# Minibinder variants against a bacterial DUF4262 domain-containing protein

The target is a DUF4262 domain-containing protein from Bacteria.

Target sequence: MDKLEEKALSDINEYGCHILHVMEDEENPCFSYSIGIQKVSNQSEIIITGLKFELTHSIINNYNNQIKLGKSFKTDTFYSGFLENFDVMFKNVNKIYFKEYFGWARWLYKGDNFNALQLIYPDVDGIWPWQENASTDFKWFIPNLYD

Starting binder sequence: QFFRRYYDDPDDPFGQKLFALYEAFVRFLEENPDASDRAIARFLDANPVSFDGKPVQLHATRAGDRVTLVVYLN

Structure prediction before any mutation:
Amino acid sequence: MDKLEEKALSDINEYGCHILHVMEDEENPCFSYSIGIQKVSNQSEIIITGLKFELTHSIINNYNNQIKLGKSFKTDTFYSGFLENFDVMFKNVNKIYFKEYFGWARWLYKGDNFNALQLIYPDVDGIWPWQENASTDFKWFIPNLYD
Amino acid sequence: QFFRRYYDDPDDPFGQKLFALYEAFVRFLEENPDASDRAIARFLDANPVSFDGKPVQLHATRAGDRVTLVVYLN
Repeated sequence: MDKLEEKALSDINEYGCHILHVMEDEENPCFSYSIGIQKVSNQSEIIITGLKFELTHSIINNYNNQIKLGKSFKTDTFYSGFLENFDVMFKNVNKIYFKEYFGWARWLYKGDNFNALQLIYPDVDGIWPWQENASTDFKWFIPNLYD
Repeated sequence: QFFRRYYDDPDDPFGQKLFALYEAFVRFLEENPDASDRAIARFLDANPVSFDGKPVQLHATRAGDRVTLVVYLN
């Protein structure tokens, strides 16, 4: 077992998840996702795209901590407390995107037998990425992983 | 604002350093298209990045012509 795999398993054991941050490239925004929340807490993993890693690291830890205290999160429901001054919404990630986005979760679960939520946030004007007036740039930062 | 890319945020010096490293890494790969995994690891080791005074572990992956950096915090 290599050192990266040992680190992931150690984090899952100690904290209840491991968090990966993947830098932007020409075709995809940056993204961050959890590994192990389903194994430890029987709740969906989480992915966040387009936000800086310091912020997403804090958000994913907040999500995991609330789950460890017994909370669960519904889709298509507004939640406060993850982003200052903004609500967020969760969508179920379609499993067709797991190979592209959840490689280390697929390693842990030995396939696609897990669930994941995409955290969706609005732009600074309160416009959600599915709205017709959302800018092309904003939509690029929040790819649709749920249809 | 939090919708800016992390390398454009003046209040995120870590993101700026990370982007500068990524640009240097892209140039390294362009100059060394046959770089081995060991050569890539040596490049990353020679160009460390810190967050809150602690070293950050970086790993590079390659899929065809694309390069992706994975960042480990904690």

All structures and effects on binding described here are computed, not measured.

## The second helix and the strands

The first variant carries L18G. Binder Leu18, in the second helix, rests against target Met23 and Phe53. After L18G, the binder is predicted to hold the target more loosely than does the parent sequence, meaning the best design so far. The variant cannot be placed reliably on the target, so its contacts are unknown. Glycine removes a nonpolar side chain and tends to destabilize helices, and either effect could contribute. Leu18 stays.

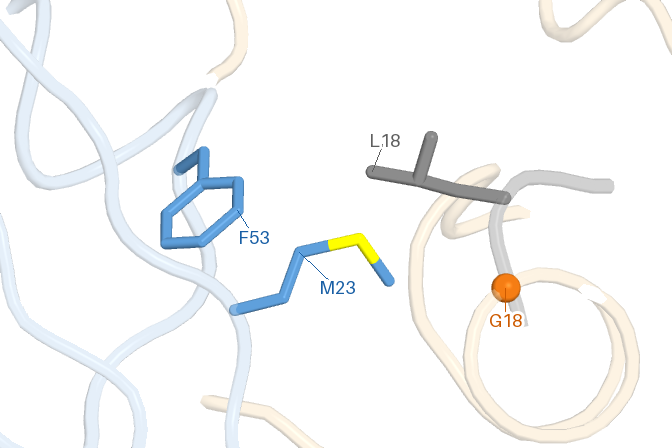
L18G beside target Met23 and Phe53, with the old side chain in gray, the new residue in orange and target residues in blue. Throughout, dashed lines are the polar contacts of just the one model drawn; the discussion ignores those that don't recur across predictions.

Y72V replaces a tyrosine in the binder's second strand that touches target Leu4, His18 and Leu20. With Y72V in place, predicted binding rises sharply. Val72 keeps only the contact with His18. Elsewhere, binder Asp12 gains a salt bridge to target Lys52, and the binder's N-terminal contacts rearrange. A compact, β-branched residue may suit this strand better and let the binder settle more comfortably than the bulky ring does. Y72V joins the parent sequence.

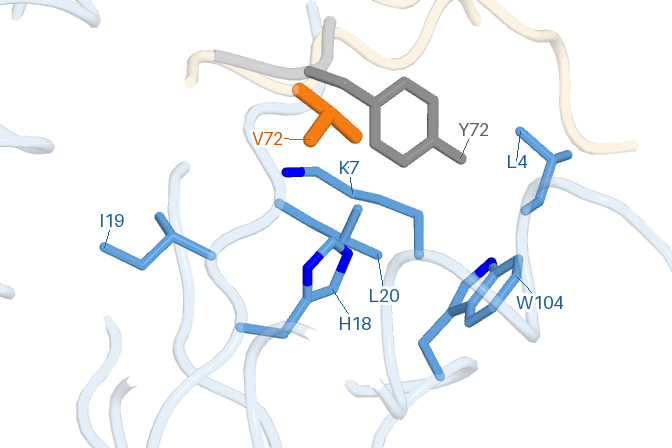
Y72V among target Leu4, Lys7, His18, Ile19, Leu20 and Trp104.

L73N alters the loop just beyond that strand, where binder Leu73 lies against target His21 and His57. Relative to the parent sequence, L73N greatly weakens the modelled association. No dependable bound structure emerges. Asparagine is close to leucine in size but polar, so the likely cost is the loss of nonpolar contact with the histidine rings. Leu73 is retained.

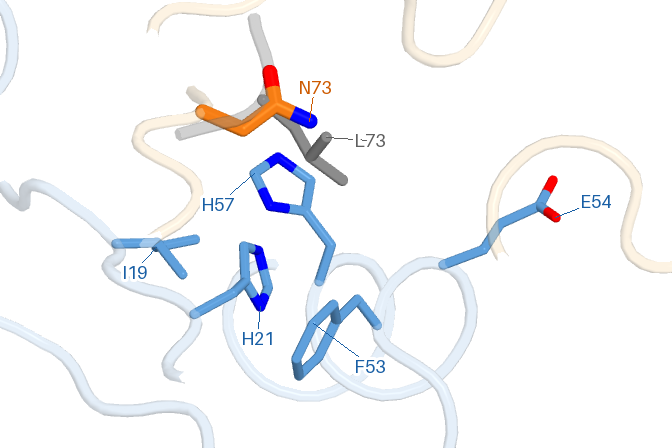
L73N with target Ile19, His21, Phe53, Glu54 and His57.

F14R/H59Y changes two binder sites: Phe14 in the second helix, which grazes target Glu54, and His59 in the first strand, which contacts target Leu4. Bearing both replacements, the binder is expected to bind much less strongly. Arg14 still hardly reaches Glu54, while Tyr59 keeps Leu4 and adds packing and a hydrogen bond with target Trp104. However, binder Leu18 loses target Phe53, and binder Thr68 loses its hydrogen bond to target Asp25. These shifts may outweigh the gains, but neither replacement can be blamed individually. Both are dropped.

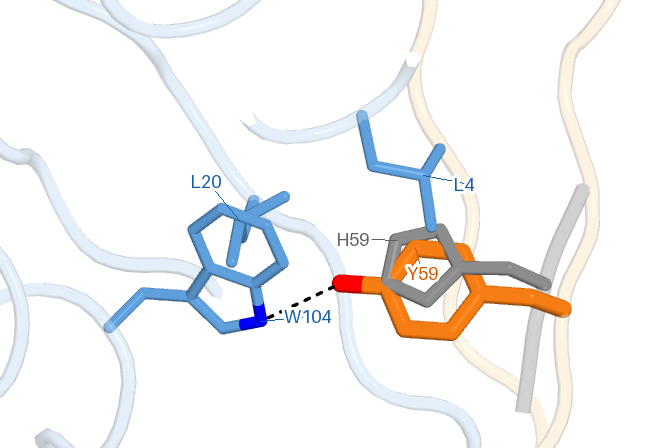
H59Y near target Leu4, Leu20 and Trp104.

## The N-terminal helix and its flanking loops

D12W replaces a binder loop aspartate that forms a salt bridge with target Lys52 but also lies near the like charge of target Glu54. After D12W, the binder is predicted to hold on about as tightly as the parent sequence does. Trp12 lies against both residues and hydrogen-bonds to Glu54. The new contacts and the relief of repulsion plausibly offset the lost salt bridge. Asp12 stays.

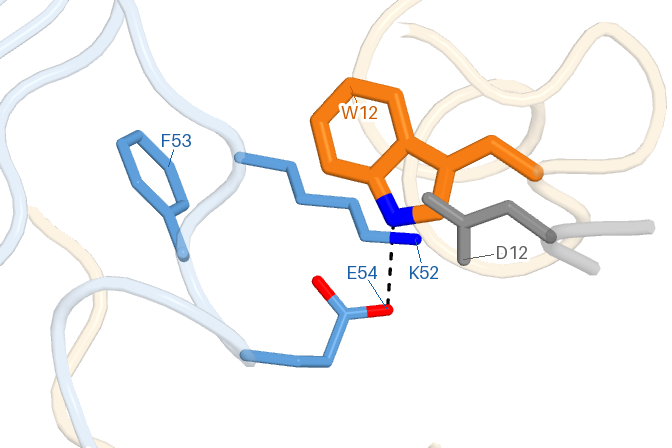
D12W beside target Lys52, Phe53 and Glu54.

F2R falls in the binder's first helix, where Phe2 of the current parent sequence meets target Asp137 and Phe141. With F2R in place, computed binding stays level. Arg2 lies along target Trp140 and Phe141. Arginine's flat guanidinium group can sit against aromatic rings, which may let it stand in for phenylalanine. The replacement is not kept.

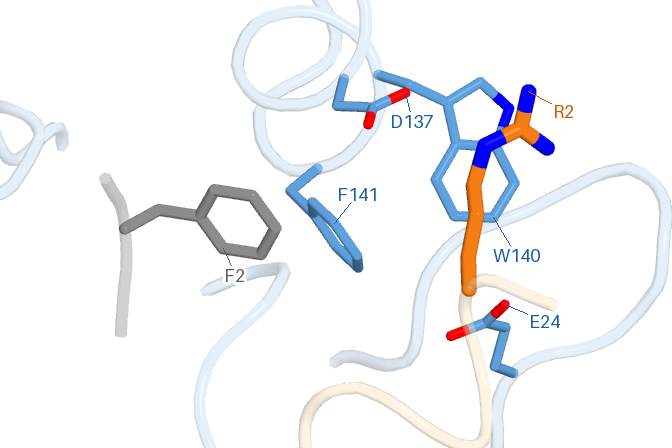
F2R near target Glu24, Asp137, Trp140 and Phe141, with the old binder overlaid on the new pose.

Q1H changes the binder's first residue, which has no lasting target contact in this parent sequence. The replacement leaves the predicted association essentially unaltered. His1 reaches target Trp140 and Phe141, while binder Phe2 gives up Phe141 and gains a backbone hydrogen bond to target Glu24. The terminus seems to exchange contacts of similar value. Gln1 remains.

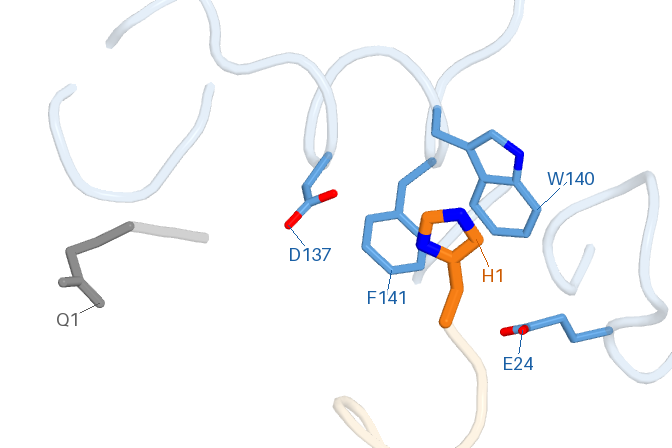
Q1H near target Glu24, Asp137, Trp140 and Phe141, with the old binder overlaid on the new pose.

## The helices and the target's charged patches

F14H/Y22R replaces two aromatic residues in the binder's second helix. Phe14 only brushes target Glu54, and Tyr22 leans on target Met23. Bearing this pair, the binder is predicted to bind more strongly. His14 touches and hydrogen-bonds to Glu54, and Arg22 hydrogen-bonds to the backbone of target Glu24. Binder Leu73 also picks up Glu54. Hydrogen-bond donors and added positive charge probably suit these acidic regions, although the share of each replacement is unknown. Both enter the parent sequence.

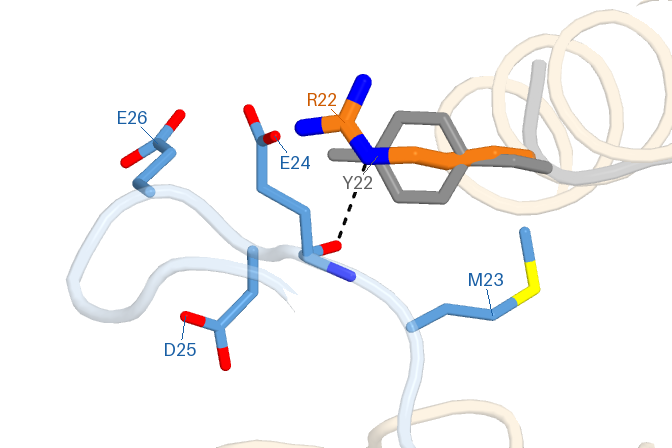
Y22R alongside target Met23, Glu24, Asp25 and Glu26.

D12E lengthens binder Asp12, still paired with target Lys52 and close to target Glu54, by one methylene. After D12E, the modelled binder holds the target more loosely than the parent sequence does. Glu12 keeps the salt bridge, but binder Leu73 loses its contact with Glu54. Size alone is an unlikely cause, since tryptophan is tolerated here in the earlier parent sequence. The loop may accommodate glutamate poorly, but the contacts offer no clear explanation. Asp12 is retained.

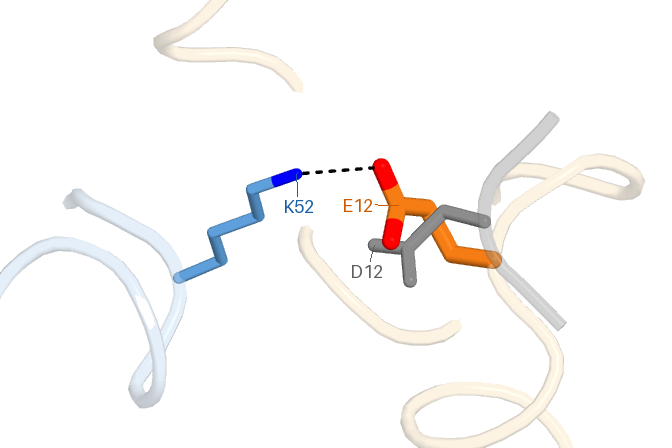
D12E next to target Lys52.

## The N-terminus and the acidic loop

Q1H returns in the updated parent sequence, where binder Gln1 now touches target Val124. With Q1H in place, predicted binding again stays level. His1 only skims Val124, and binder Phe3 loses target Phe141. A neutral result in both backgrounds suggests that the first residue contributes little. The parent sequence is unchanged.

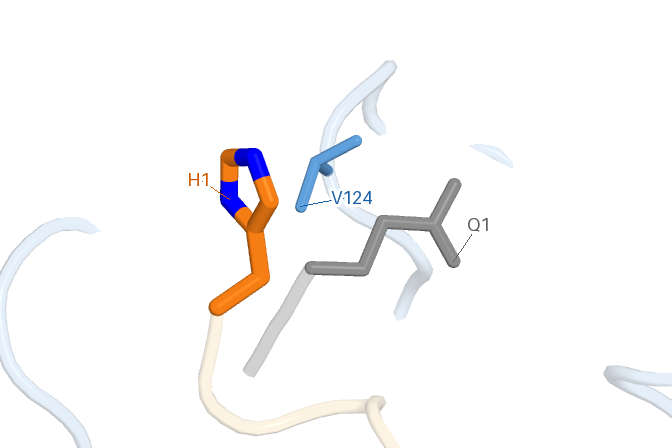
Q1H next to target Val124.

F2Y adds a hydroxyl to binder Phe2, which now nestles among target Leu51, Leu83, Phe86, Tyr121 and Val124. Relative to the parent sequence, F2Y makes no appreciable difference to the computed association. Tyr2 keeps only Phe86, and binder Tyr6 gains target Cys30. Position 2 changes partners from one model to the next, so its apparently snug site is probably not a firm anchor. Phe2 stays.

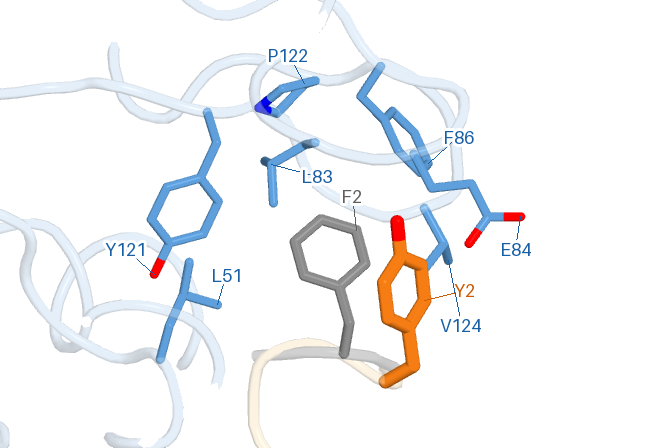
F2Y among target residues including Leu51, Leu83, Phe86, Tyr121 and Val124.

Q1I/R66Y replaces binder Gln1, which contacts target Val124, and binder Arg66 in the second strand, which forms salt bridges with target Asp25 and Glu27. Bearing these replacements, the binder is expected to bind far less strongly. Ile1 moves to target Phe141, and Tyr66 finds no stable partner. Because position 1 tolerates histidine, lost charge pairing with the acidic loop is the likelier cause, though R66Y is not tested alone. Neither is kept.

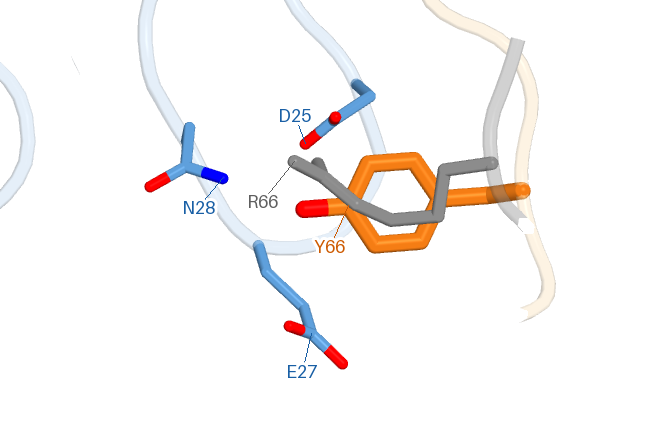
R66Y near target Asp25, Glu27 and Asn28.

## The paired strand and its surroundings

V70A trims a valine in the binder's second strand that sits against target Leu20. After V70A, the binder's predicted hold is about as tight as that of the parent sequence. Ala70 touches target Leu20 and Val22. Binder Gln57 and His59 gain contacts with target Leu4 and Leu20 respectively, while binder Val71 loses target Met23. Nearby residues appear to compensate for the smaller side chain. Val70 remains.

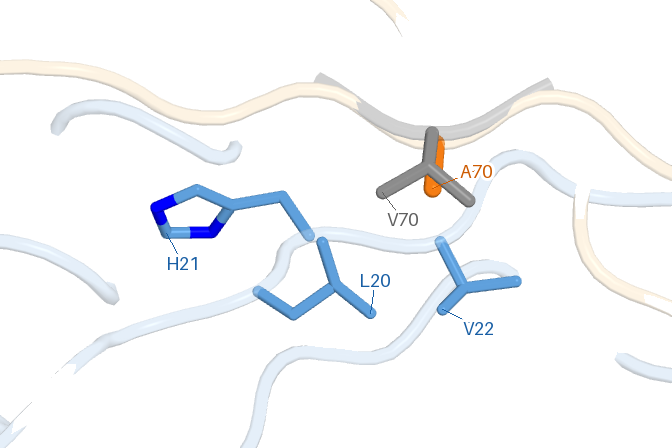
V70A beside target Leu20, His21 and Val22.

D12G/R22A removes two charged binder side chains: Asp12, the partner of target Lys52, and Arg22, which hydrogen-bonds to the backbone of target Glu24. With the pair in place, computed binding falls steeply. The bound arrangement is too uncertain to read contacts from. Losing both polar links could be responsible, as could extra loop flexibility from glycine, and the effects cannot be separated. The variant is set aside.

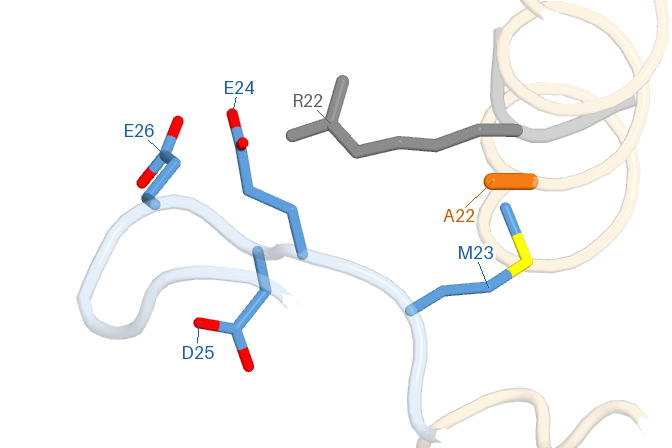
R22A alongside target Met23, Glu24, Asp25 and Glu26.

F3R/Q57L changes binder Phe3, which meets target Phe138 and Phe141 from the first helix, and binder Gln57, a first-strand residue in slight contact with target Leu4 and Lys7. Relative to the parent sequence, the pair leaves the modelled association about the same. Arg3 has no persistent contact, while Leu57 settles against Leu4. Either a gain offsets a loss or neither replacement matters much. Neither is carried forward.

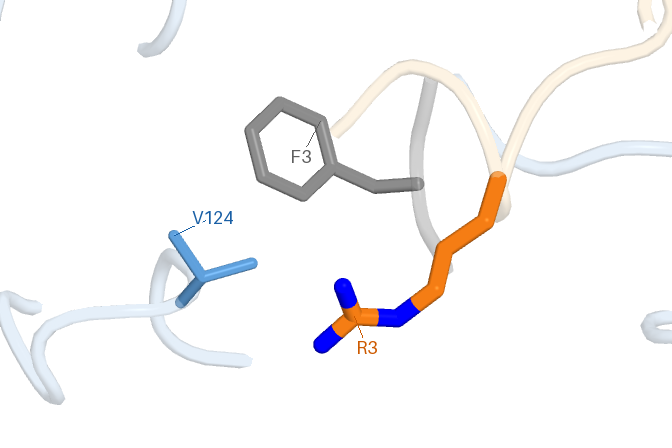
F3R with target Val124, the old binder superimposed on the new pose.

V71M/N74I alters the binder's C-terminal stretch. Val71 pairs its backbone with that of target His21 and sets its side chain against target Met23 and Phe53, while Asn74 lightly touches target Lys7 and His57. Bearing both replacements, the binder is predicted to bind much less strongly. Met71 keeps the backbone hydrogen bond and Phe53 but loses Met23, and Ile74 only grazes Lys7. Binder Leu18 and Leu73 both lose Phe53, which suggests that the longer methionine crowds its neighbors. Losing the polar terminal side chain may also matter. Both replacements are dropped.

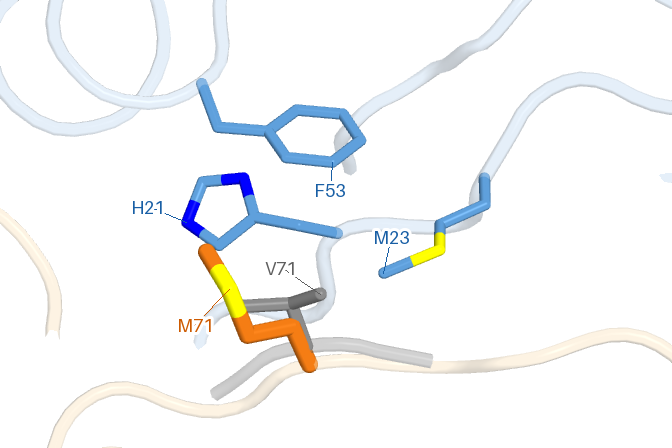
V71M with target His21, Met23 and Phe53.

## The rim of the interface

F3R now appears alone, again removing the binder ring that contacts target Phe138 and Phe141. After F3R, the binder is expected to hold on about as tightly as the parent sequence does. Arg3 again finds no steady partner, and binder Gln57 comes to rest on target Leu4. The aromatic contacts thus seem dispensable, which implies that Q57L has little to compensate for in the earlier pair. Phe3 stays.

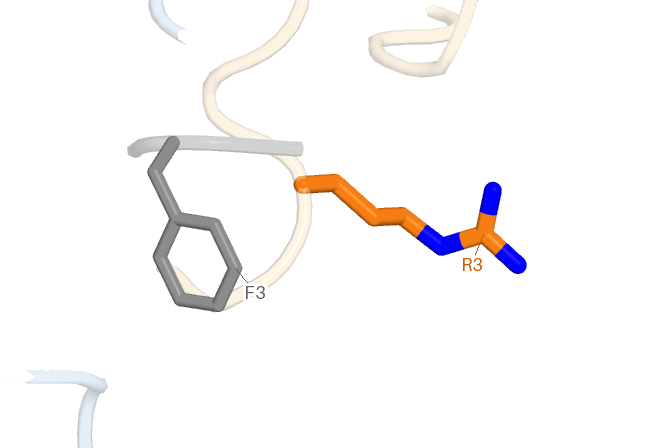
F3R with the old binder superimposed on the new pose and no target residue near enough to draw.

A63V enlarges an alanine in the binder's first strand that makes no consistent contact with the target. With A63V in place, predicted binding rises. Val63 reaches target Glu100, presumably touching the nonpolar part of its side chain. Valine also favors strand structure more than alanine does, so it may steady the binder's sheet while extending the interface. A63V is kept.

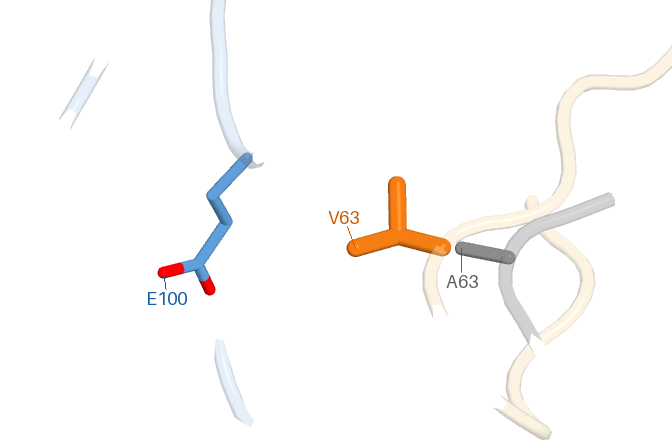
A63V next to target Glu100.

## What the target wants from a binder

The best design overall carries F14H/Y22R/A63V/Y72V. Its interface is modelled with confidence, and it is predicted to bind far more strongly than the starting binder.

Final binder sequence: QFFRRYYDDPDDPHGQKLFALREAFVRFLEENPDASDRAIARFLDANPVSFDGKPVQLHATRVGDRVTLVVVLN

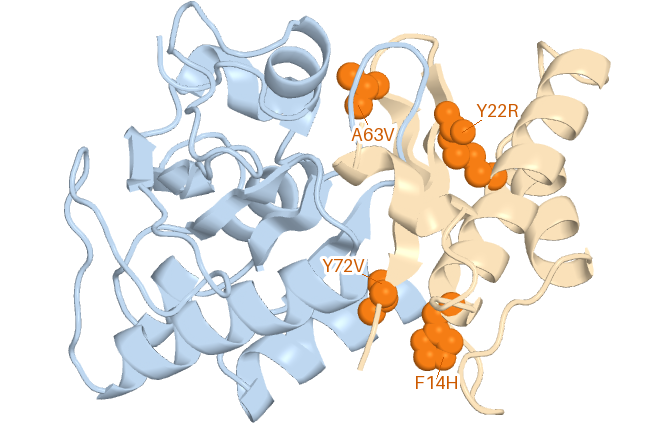
The whole final complex, with the target in pale blue, the binder in pale orange and the side chains that differ from the start as orange spheres.

The predictions favor a binder strand that pairs with the target, through backbone hydrogen bonds from binder Leu69 and Val71 to target Met23 and His21 respectively. Around this pairing, the nonpolar binder residues Leu18, Leu69, Val71 and Leu73 cover the surface formed by target His21, Met23, Phe53 and His57. Valine is preferred to tyrosine at binder position 72 and to alanine at position 63, each shown by a single replacement.

The acidic surroundings appear to favor positive charges and hydrogen-bond donors. In the final model, binder Arg66 pairs with target Asp25, Glu27 and Glu100, binder Arg22 with target Glu24, and binder His14 with target Glu54, though the evidence for these positions comes from double replacements. Binder Asp12 suits target Lys52 better than glutamate does. Binder positions 1, 2, 3, 57 and 70 each accept some change with little predicted effect.

The predictions argue against glycine at binder position 18 and asparagine at 73. With less certainty about the individual cause, they also disfavor removing Arg22 or Arg66 and enlarging His59 or Val71. Overall they favor side chains that fit compactly along the paired strand and complement the nearby charges, and more contacts at one position do not necessarily mean stronger predicted binding.